The target was a DUF3139 domain-containing protein from Eubacteriales.

Target sequence: MKGDAVKKYWKRIMVGVTFLVIAWTALKPEYRVVFQLRSSGRDYTETMVCVVVKHVWLKKQLDKTADEVVREHRRINYDTPTNEITLIFYRSMKDFDNGIGWKQYTYRADGNEVELIAEDSWP

Starting nanobody, numbered sequentially along the chain: QVQLVESGGRLVQTGGSLRLSCAASGDTSRIVIMGWFRQAPGKEREFVAAIFVRGGRAYYADSVAGRFTISRDNAKNTVALQMNSLKPEDTAIYYCAAFVRTDDGGLSPYWGQGTQVTVSS

Predicted complex (target, then binder):
Amino acid sequence: MKGDAVKKYWKRIMVGVTFLVIAWTALKPEYRVVFQLRSSGRDYTETMVCVVVKHVWLKKQLDKTADEVVREHRRINYDTPTNEITLIFYRSMKDFDNGIGWKQYTYRADGNEVELIAEDSWP
Amino acid sequence: QVQLVESGGRLVQTGGSLRLSCAASGDTSRIVIMGWFRQAPGKEREFVAAIFVRGGRAYYADSVAGRFTISRDNAKNTVALQMNSLKPEDTAIYYCAAFVRTDDGGLSPYWGQGTQVTVSS
């Protein structure tokens, strides 16, 4: 009796853990850069990056995603640095296609330093 | 698949105004964004202004914000760039661009031939 109950209990636990792992991986925040524009002045380069997110609902998730996008953008584009990066977040590809933004983050990039200098709800 | 034809570039004096126009033809149903880029001699092509075709939201480079206005004309696949308070630094070949949705979910650019804008002192 006890041996069978323990096996049944562990089986239910393992099924539950497996489901949670599958849900975690399927609901993990994701992003995709879908468009970007670069403009250079004499001493100043700005880049606008349009990003569609998936499974991002909370402010903290978006803040973390924004930092990751900027870090990855600077890593990929290390040989063409920019002084200012503006991220425009969209909740879906459909929203992007219709120009319906969600949030905008502006970062100043200067050498090794990257600083969030503005956040706006997309008007 | 998409053809773009710019017009309106000419010589103007500092402080003057000029309106550029761009007409898109061909398979225009998947155009998401239209815009203007410019290239001065010896410089890289730079972004000037862009507009979402469906929502009409516009974006501008800092160097032209407040002086230039991008708009859609009455025809759906035509955009215009109104350039006011022109400076010699605005001298460039201005290119129309259309960004078209591809099957993989990205955007692919199409370019016009360019129209010369020259701003004299």

All structures and binding outcomes below came from computational prediction, and none was measured.

## Design 1: Phe52 to Gly and Arg101 to Tyr

Editing the binder's Phe52 to Gly and Arg101 to Tyr was predicted to render it far less potent than the starting design, the first incumbent. Phe52, in CDR2, had rested against the target's Phe96 and Gly99. Arg101, in CDR3, had lain against target Met93 and formed a salt bridge with Asp97. The variant could not be placed reliably on the target. Losing either the ring or the charge could have been responsible, and the paired edits did not separate the two.

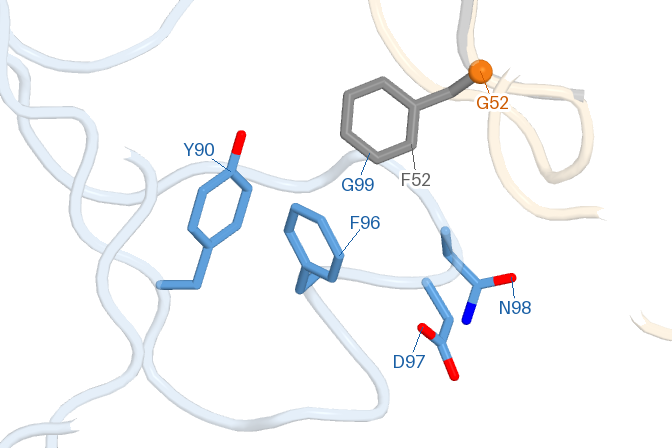
Phe52 to Gly, overlaid on the incumbent's pose near target Tyr90, Phe96 and Gly99, with the old side chain in gray, the new residue in orange and target residues in blue. Throughout, dashed lines are the polar contacts of just the one model drawn; the discussion ignores those that don't recur across predictions.

## Design 2: Leu107 to Lys

The Leu107 to Lys variant was predicted to bind much less strongly than the incumbent. This CDR3 leucine had nestled against the target's Phe35 and Phe96, and with lysine no dependable binding mode emerged. Burying a charged amine among hydrophobic side chains strips it of water, which likely made lysine a poor fit.

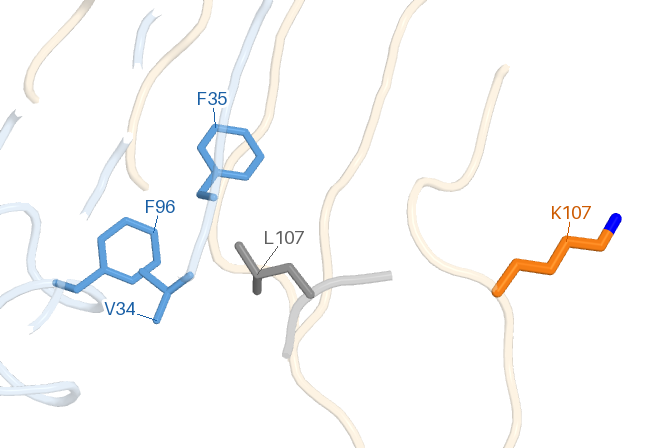
Leu107 to Lys, overlaid on the incumbent's pose beside target Val34, Phe35 and Phe96.

## Design 3: Arg101 to Lys

Following the edit of Arg101 to Lys, the binder was expected to bind far more weakly. Arginine's contacts with target Met93 and Asp97 gave way to an uncertain complex, even though the positive charge remained. Arginine reaches farther than lysine, and its flat guanidinium group can donate paired hydrogen bonds to a carboxylate, so the site may have needed that geometry as well as the charge.

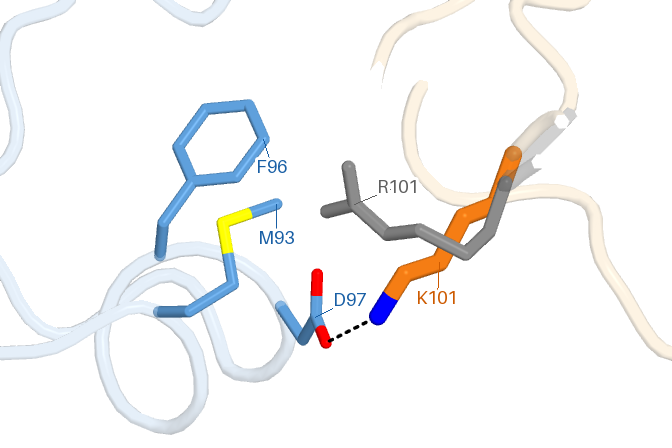
Arg101 to Lys, with target Met93, Phe96 and Asp97.

## Design 4: Phe52 to Val

In predicted binding, Phe52 to Val against the incumbent gave a large advantage to the incumbent. The phenyl ring had covered target Phe96 and Gly99, whereas the valine variant found no convincing position. Valine is hydrophobic but short and branched, and probably could not replace a broad ring lying against the backbone that a glycine leaves exposed.

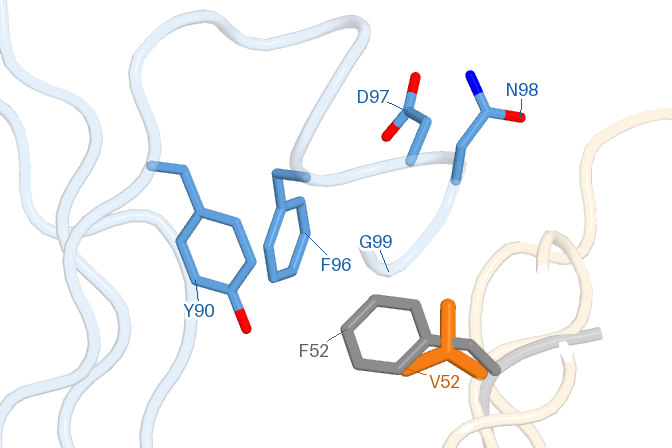
Phe52 to Val, overlaid on the incumbent's pose near target Tyr90, Phe96 and Gly99.

## Design 5: Phe99 to Leu

The computed verdict on Phe99 to Leu was reduced binding. Leucine at this CDR3 position still touched target Phe35, as phenylalanine had. Elsewhere, however, the binder's framework residue Phe47 lost its backbone hydrogen bonds with target Arg38 and Ser39. The smaller side chain may have let the binder settle differently, disturbing contacts away from the edit.

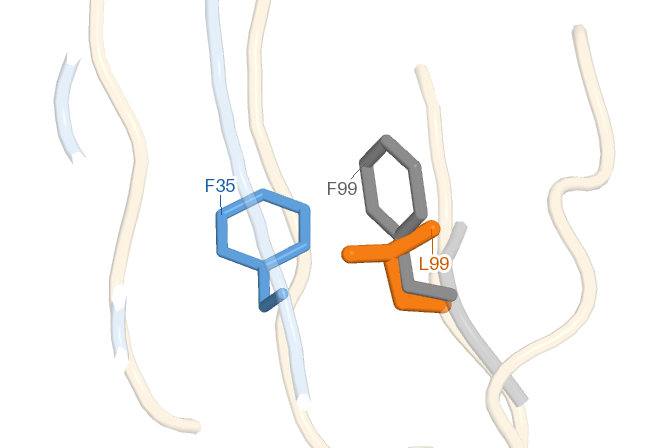
Phe99 to Leu, beside target Phe35.

## Design 6: Val32 to Tyr and Tyr59 to Ile

For modelled binding, changing Val32 to Tyr and Tyr59 to Ile was very harmful. Val32, in CDR1, had sat against target Asp97. Tyr59, in CDR2, had contacted target Met48, Ile88 and Trp122 and hydrogen-bonded to Tyr90. The variant's placement was too uncertain to read new contacts. Crowding at position 32 and loss of the ring at 59 were both plausible causes.

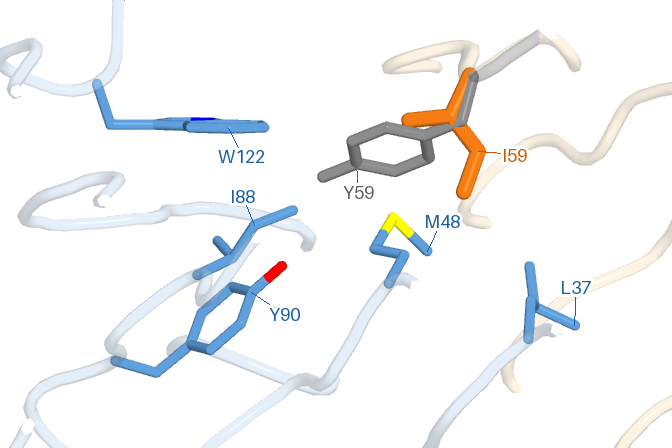
Tyr59 to Ile, overlaid on the incumbent's pose among target Leu37, Met48, Ile88, Tyr90 and Trp122.

## Design 7: Gly55 to Gln

Gly55 to Gln was predicted to leave the binder less potent than the incumbent. The CDR2 glycine had only grazed target Asn98, and glutamine made fuller contact with it. In exchange, the binder's Arg54 lost its own contact with Asn98, and Phe47 lost its backbone hydrogen bond with target Arg38. The added side chain seemed to displace more than it contributed.

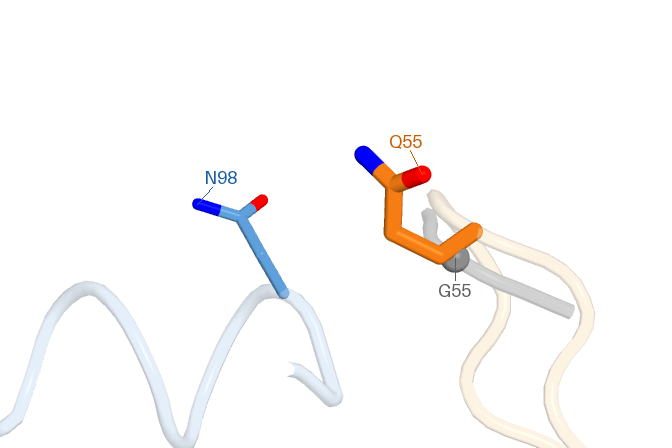
Gly55 to Gln, beside target Asn98.

## Design 8: Val32 to Phe

The Val32 to Phe variant was expected to bind far less strongly. Valine had fitted against target Asp97, but phenylalanine yielded no trustworthy complex. A large ring may have crowded the spot where the binder's Arg101 also met Asp97. Together with design 6, this suggested little room for an aromatic side chain here.

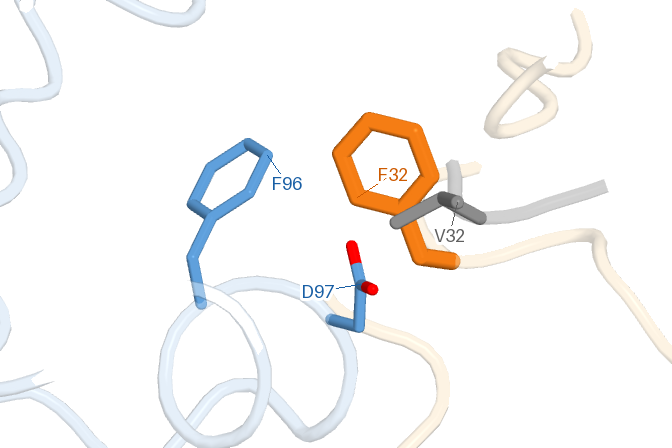
Val32 to Phe, near target Phe96 and Asp97.

## Design 9: Phe99 to Ile

After Phe99 was changed to Ile, the binder was expected to hold the target more weakly. Isoleucine kept the contact with target Phe35, and the binder's Gly55 gained a backbone hydrogen bond with target Asn98. However, the bonds from binder Phe47 to target Arg38 and from binder Tyr59 to target Tyr90 disappeared. As with leucine, a smaller aliphatic side chain apparently reached Phe35 without holding the wider interface in place.

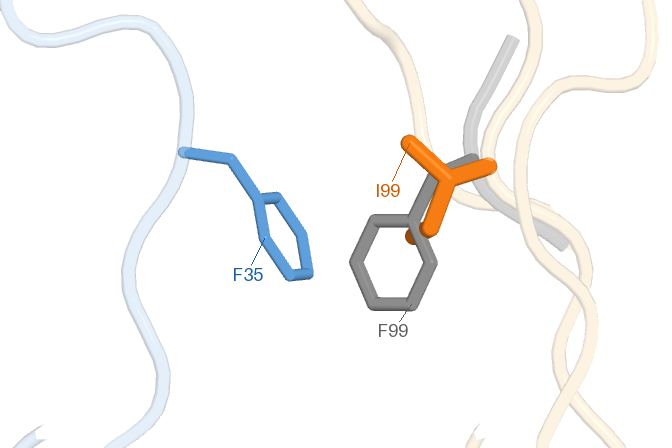
Phe99 to Ile, beside target Phe35.

## Design 10: Tyr59 to Phe

Comparing Tyr59 to Phe with the incumbent, the predicted binding advantage went to the variant. Removing the hydroxyl ended the hydrogen bond to target Tyr90. The ring kept its contact with Met48 and traded Ile88 and Trp122 for the target's Phe35 and Leu37. A fully nonpolar ring probably suited this hydrophobic strand surface well enough to outweigh the lost bond. The variant became the incumbent, carrying Phe59 forward.

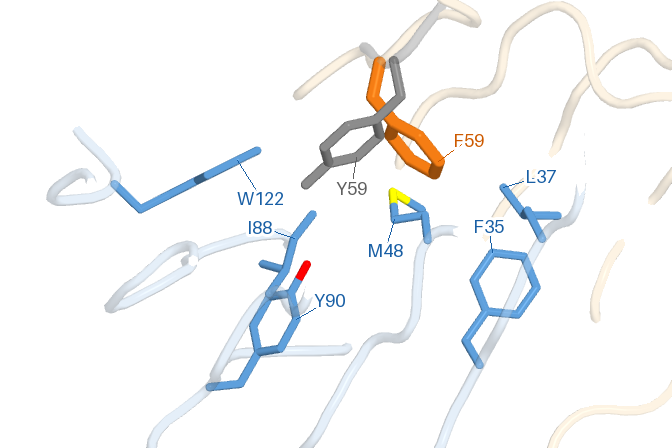
Tyr59 to Phe, among target Phe35, Leu37, Met48, Ile88, Tyr90 and Trp122.

## Design 11: Val32 to Asp

The modelled verdict on Val32 to Asp was sharply reduced binding. Where valine had touched target Asp97, aspartate would have brought a like charge, and no reliable arrangement was found. Repulsion was a likely cause. Since Phe had also fared badly here, the position appeared to need a side chain both compact and uncharged.

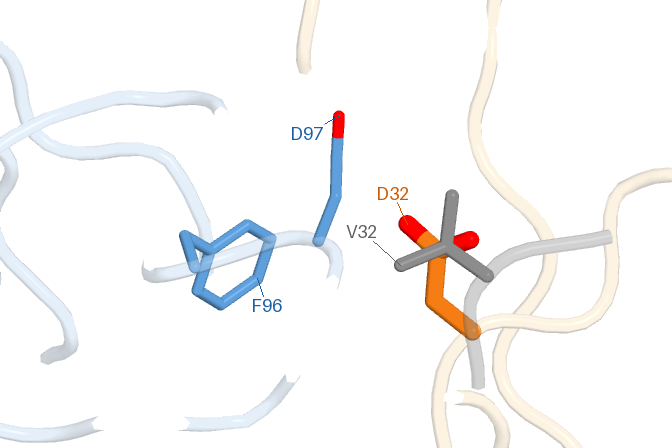
Val32 to Asp, near target Phe96 and Asp97.

## Design 12: Ala50 to Trp and Arg54 to Lys

For predicted binding, the CDR2 edits Ala50 to Trp and Arg54 to Lys were beneficial. Alanine had made no consistent contact, whereas tryptophan spread across the target's Phe35, Leu37, Met48 and Cys50. Lys54 touched target Asn98 as arginine had. The binder's Phe47 gained contacts with target Arg38, Ser39 and Glu46, while Phe59 gave up Leu37. The indole plausibly filled vacant hydrophobic space, though this design alone could not divide the credit. Both edits passed into the new incumbent.

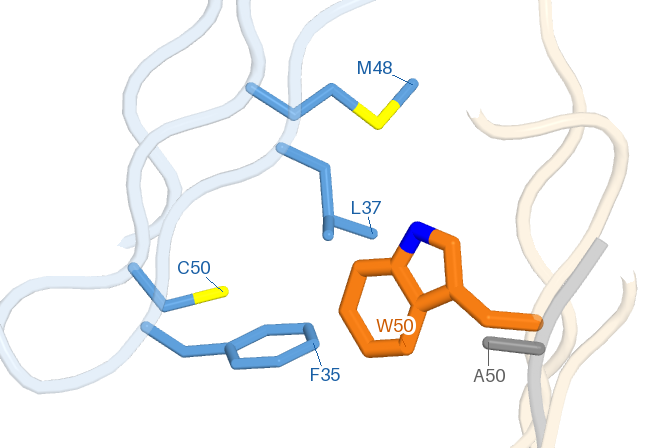
Ala50 to Trp, with target Phe35, Leu37, Met48 and Cys50.

## Design 13: Gly105 to Glu

Gly105 to Glu was predicted to make the binder more potent than the incumbent. The CDR3 glycine had had no lasting contact with the target, and glutamate formed a salt bridge with target Arg32. The gain probably came from giving an unused position a complementary charge at no evident cost to other contacts. This variant took over as the incumbent.

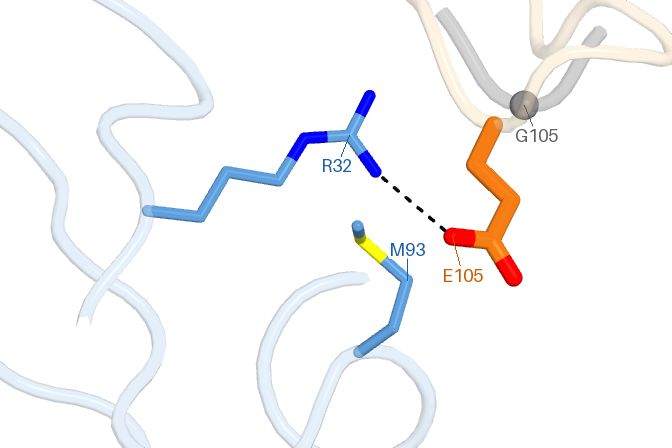
Gly105 to Glu, with target Arg32 and Met93.

## Design 14: Phe52 to Tyr and Gly55 to Arg

The variant with Phe52 to Tyr and Gly55 to Arg was predicted to bind less strongly. Tyrosine kept phenylalanine's contacts with target Tyr90, Phe96 and Gly99 and added a hydrogen bond to Tyr90. Arg55 reached target Asn98, Gly99 and Ile100, where glycine had made no steady contact. The binder's Lys54 gained a hydrogen bond to Asn98, and Trp50 replaced Phe47 against target Met48. These mostly added contacts did not explain the decline, and neither edit could be singled out.

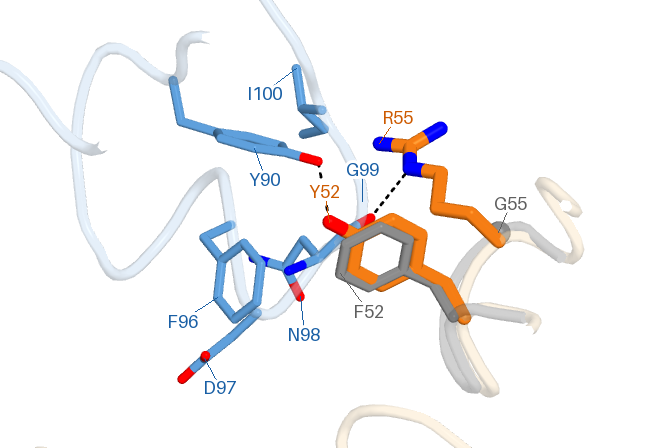
Phe52 to Tyr and Gly55 to Arg, with target Tyr90, Phe96, Asn98, Gly99 and Ile100.

## Design 15: Arg101 to Phe

With Arg101 changed to Phe, the binder was expected to bind much more weakly. Arginine had both leaned on target Met93 and paired with Asp97, and without it the model settled on no credible complex. A phenyl ring might suit methionine but offers a carboxylate no charged partner, which probably mattered here.

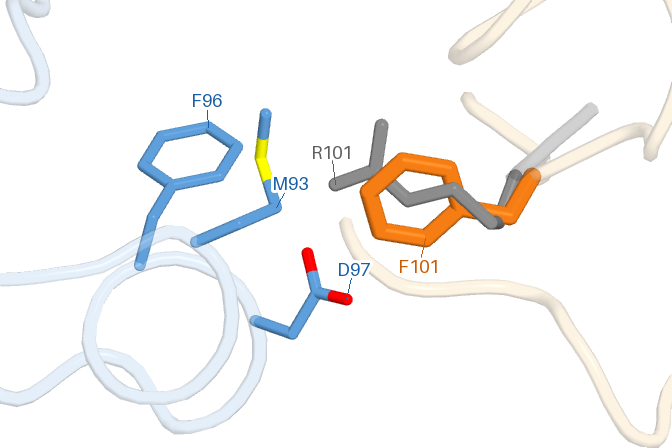
Arg101 to Phe, overlaid on the incumbent's pose near target Met93, Phe96 and Asp97.

## Design 16: Trp50 to Ala

Between Trp50 to Ala and the incumbent, computed binding favored the incumbent. Alanine lost tryptophan's contacts with target Phe35, Leu37 and Cys50. The binder's Phe47 also drew away from target Arg38 and Glu46, and the binder's own Glu46 no longer rested against target Ser39. Because Lys54 stayed in place, this reversal isolated a contribution from Trp50, which seemed to support the neighboring framework contacts as well as its own.

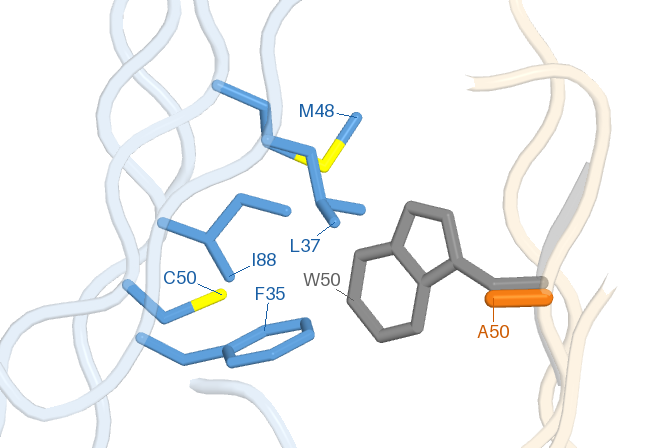
Trp50 to Ala, with target Phe35, Leu37, Met48, Cys50 and Ile88.

## Design 17: Gly55 to Arg and Arg101 to Phe

The predicted verdict on Gly55 to Arg with Arg101 to Phe was greatly reduced binding. Arg55 touched target Asn98 and Ile100 from a previously idle position. Phe101 lay against target Met93 and Asp97 but could not keep the salt bridge, and the binder's Lys54 paired with Asp97 instead. Binder Trp50 gained contact with target Met48, while binder Glu46 lost its hydrogen bonds to target Ser39 and Ser40. Design 15 suggested that Phe101 was enough to cause a large loss, which the substitute salt bridge did not repair.

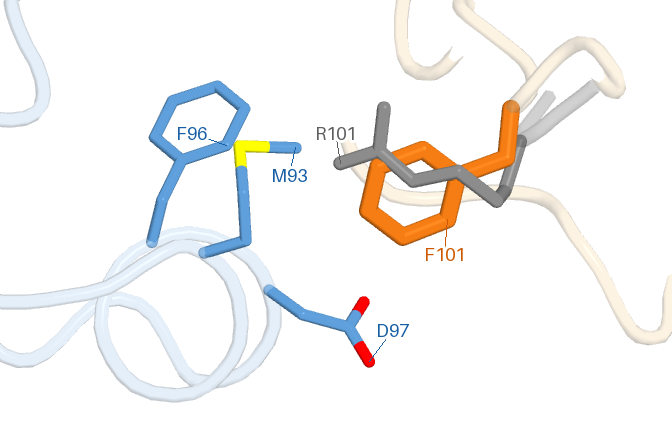
Arg101 to Phe, with target Met93, Phe96 and Asp97.

## Design 18: Phe99 to Trp

For modelled binding, Phe99 to Trp was harmful. Tryptophan kept the contact with target Phe35 and extended to Leu37, so the contacts alone did not account for the loss. With Leu and Ile also falling short, the site may have been matched to the size and shape of a phenyl ring.

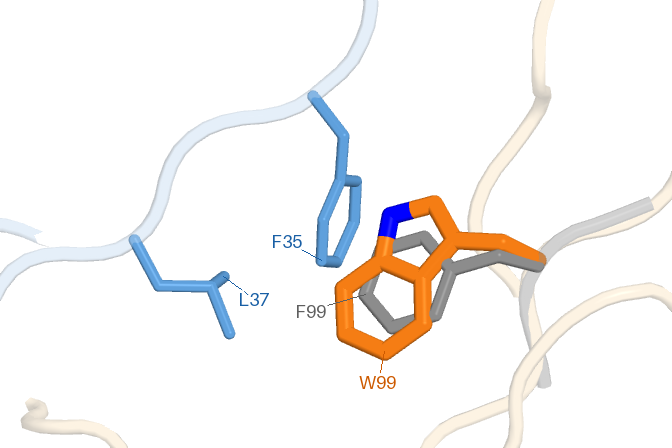
Phe99 to Trp, with target Phe35 and Leu37.

## What the predictions favored

The best design overall was design 13, which carried Ala50 to Trp, Arg54 to Lys, Tyr59 to Phe and Gly105 to Glu. It had a confidently modelled interface and was predicted to bind far better than the starting nanobody.

Final sequence: QVQLVESGGRLVQTGGSLRLSCAASGDTSRIVIMGWFRQAPGKEREFVAWIFVKGGRAFYADSVAGRFTISRDNAKNTVALQMNSLKPEDTAIYYCAAFVRTDDEGLSPYWGQGTQVTVSS

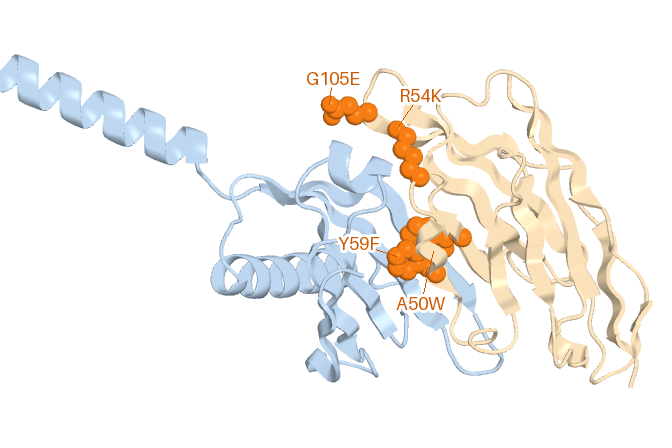
The whole final complex, with the target in pale blue, the binder in pale orange and the side chains that differ from the start as orange spheres.

The predictions favored close hydrophobic coverage of the target's strands around Phe35, Leu37, Met48 and Cys50, and of its helical Phe96. On the binder, that meant a large ring at position 50, phenylalanine at 52, 59 and 99, and leucine at 107. Binder Ile33 and Phe37 also contacted this surface but were never varied.

Around that core, the models favored arginine specifically at binder position 101 for target Asp97, a compact valine at 32 beside it, and glutamate at 105 for target Arg32. The binder's framework Glu46 and Phe47 supplied hydrogen bonds to the target stretch from Arg38 to Ser40, and several designs with weaker predicted binding lost some of them. Lys54 was never tested alone.

The changes to avoid, by these predictions, were shrinking the rings at binder positions 50, 52 and 99, enlarging the one at 99, placing lysine at 107, putting an aromatic or acidic residue at 32, and replacing Arg101. No design with a long side chain in place of Gly55 improved on its incumbent, even though each gained contact with the target there.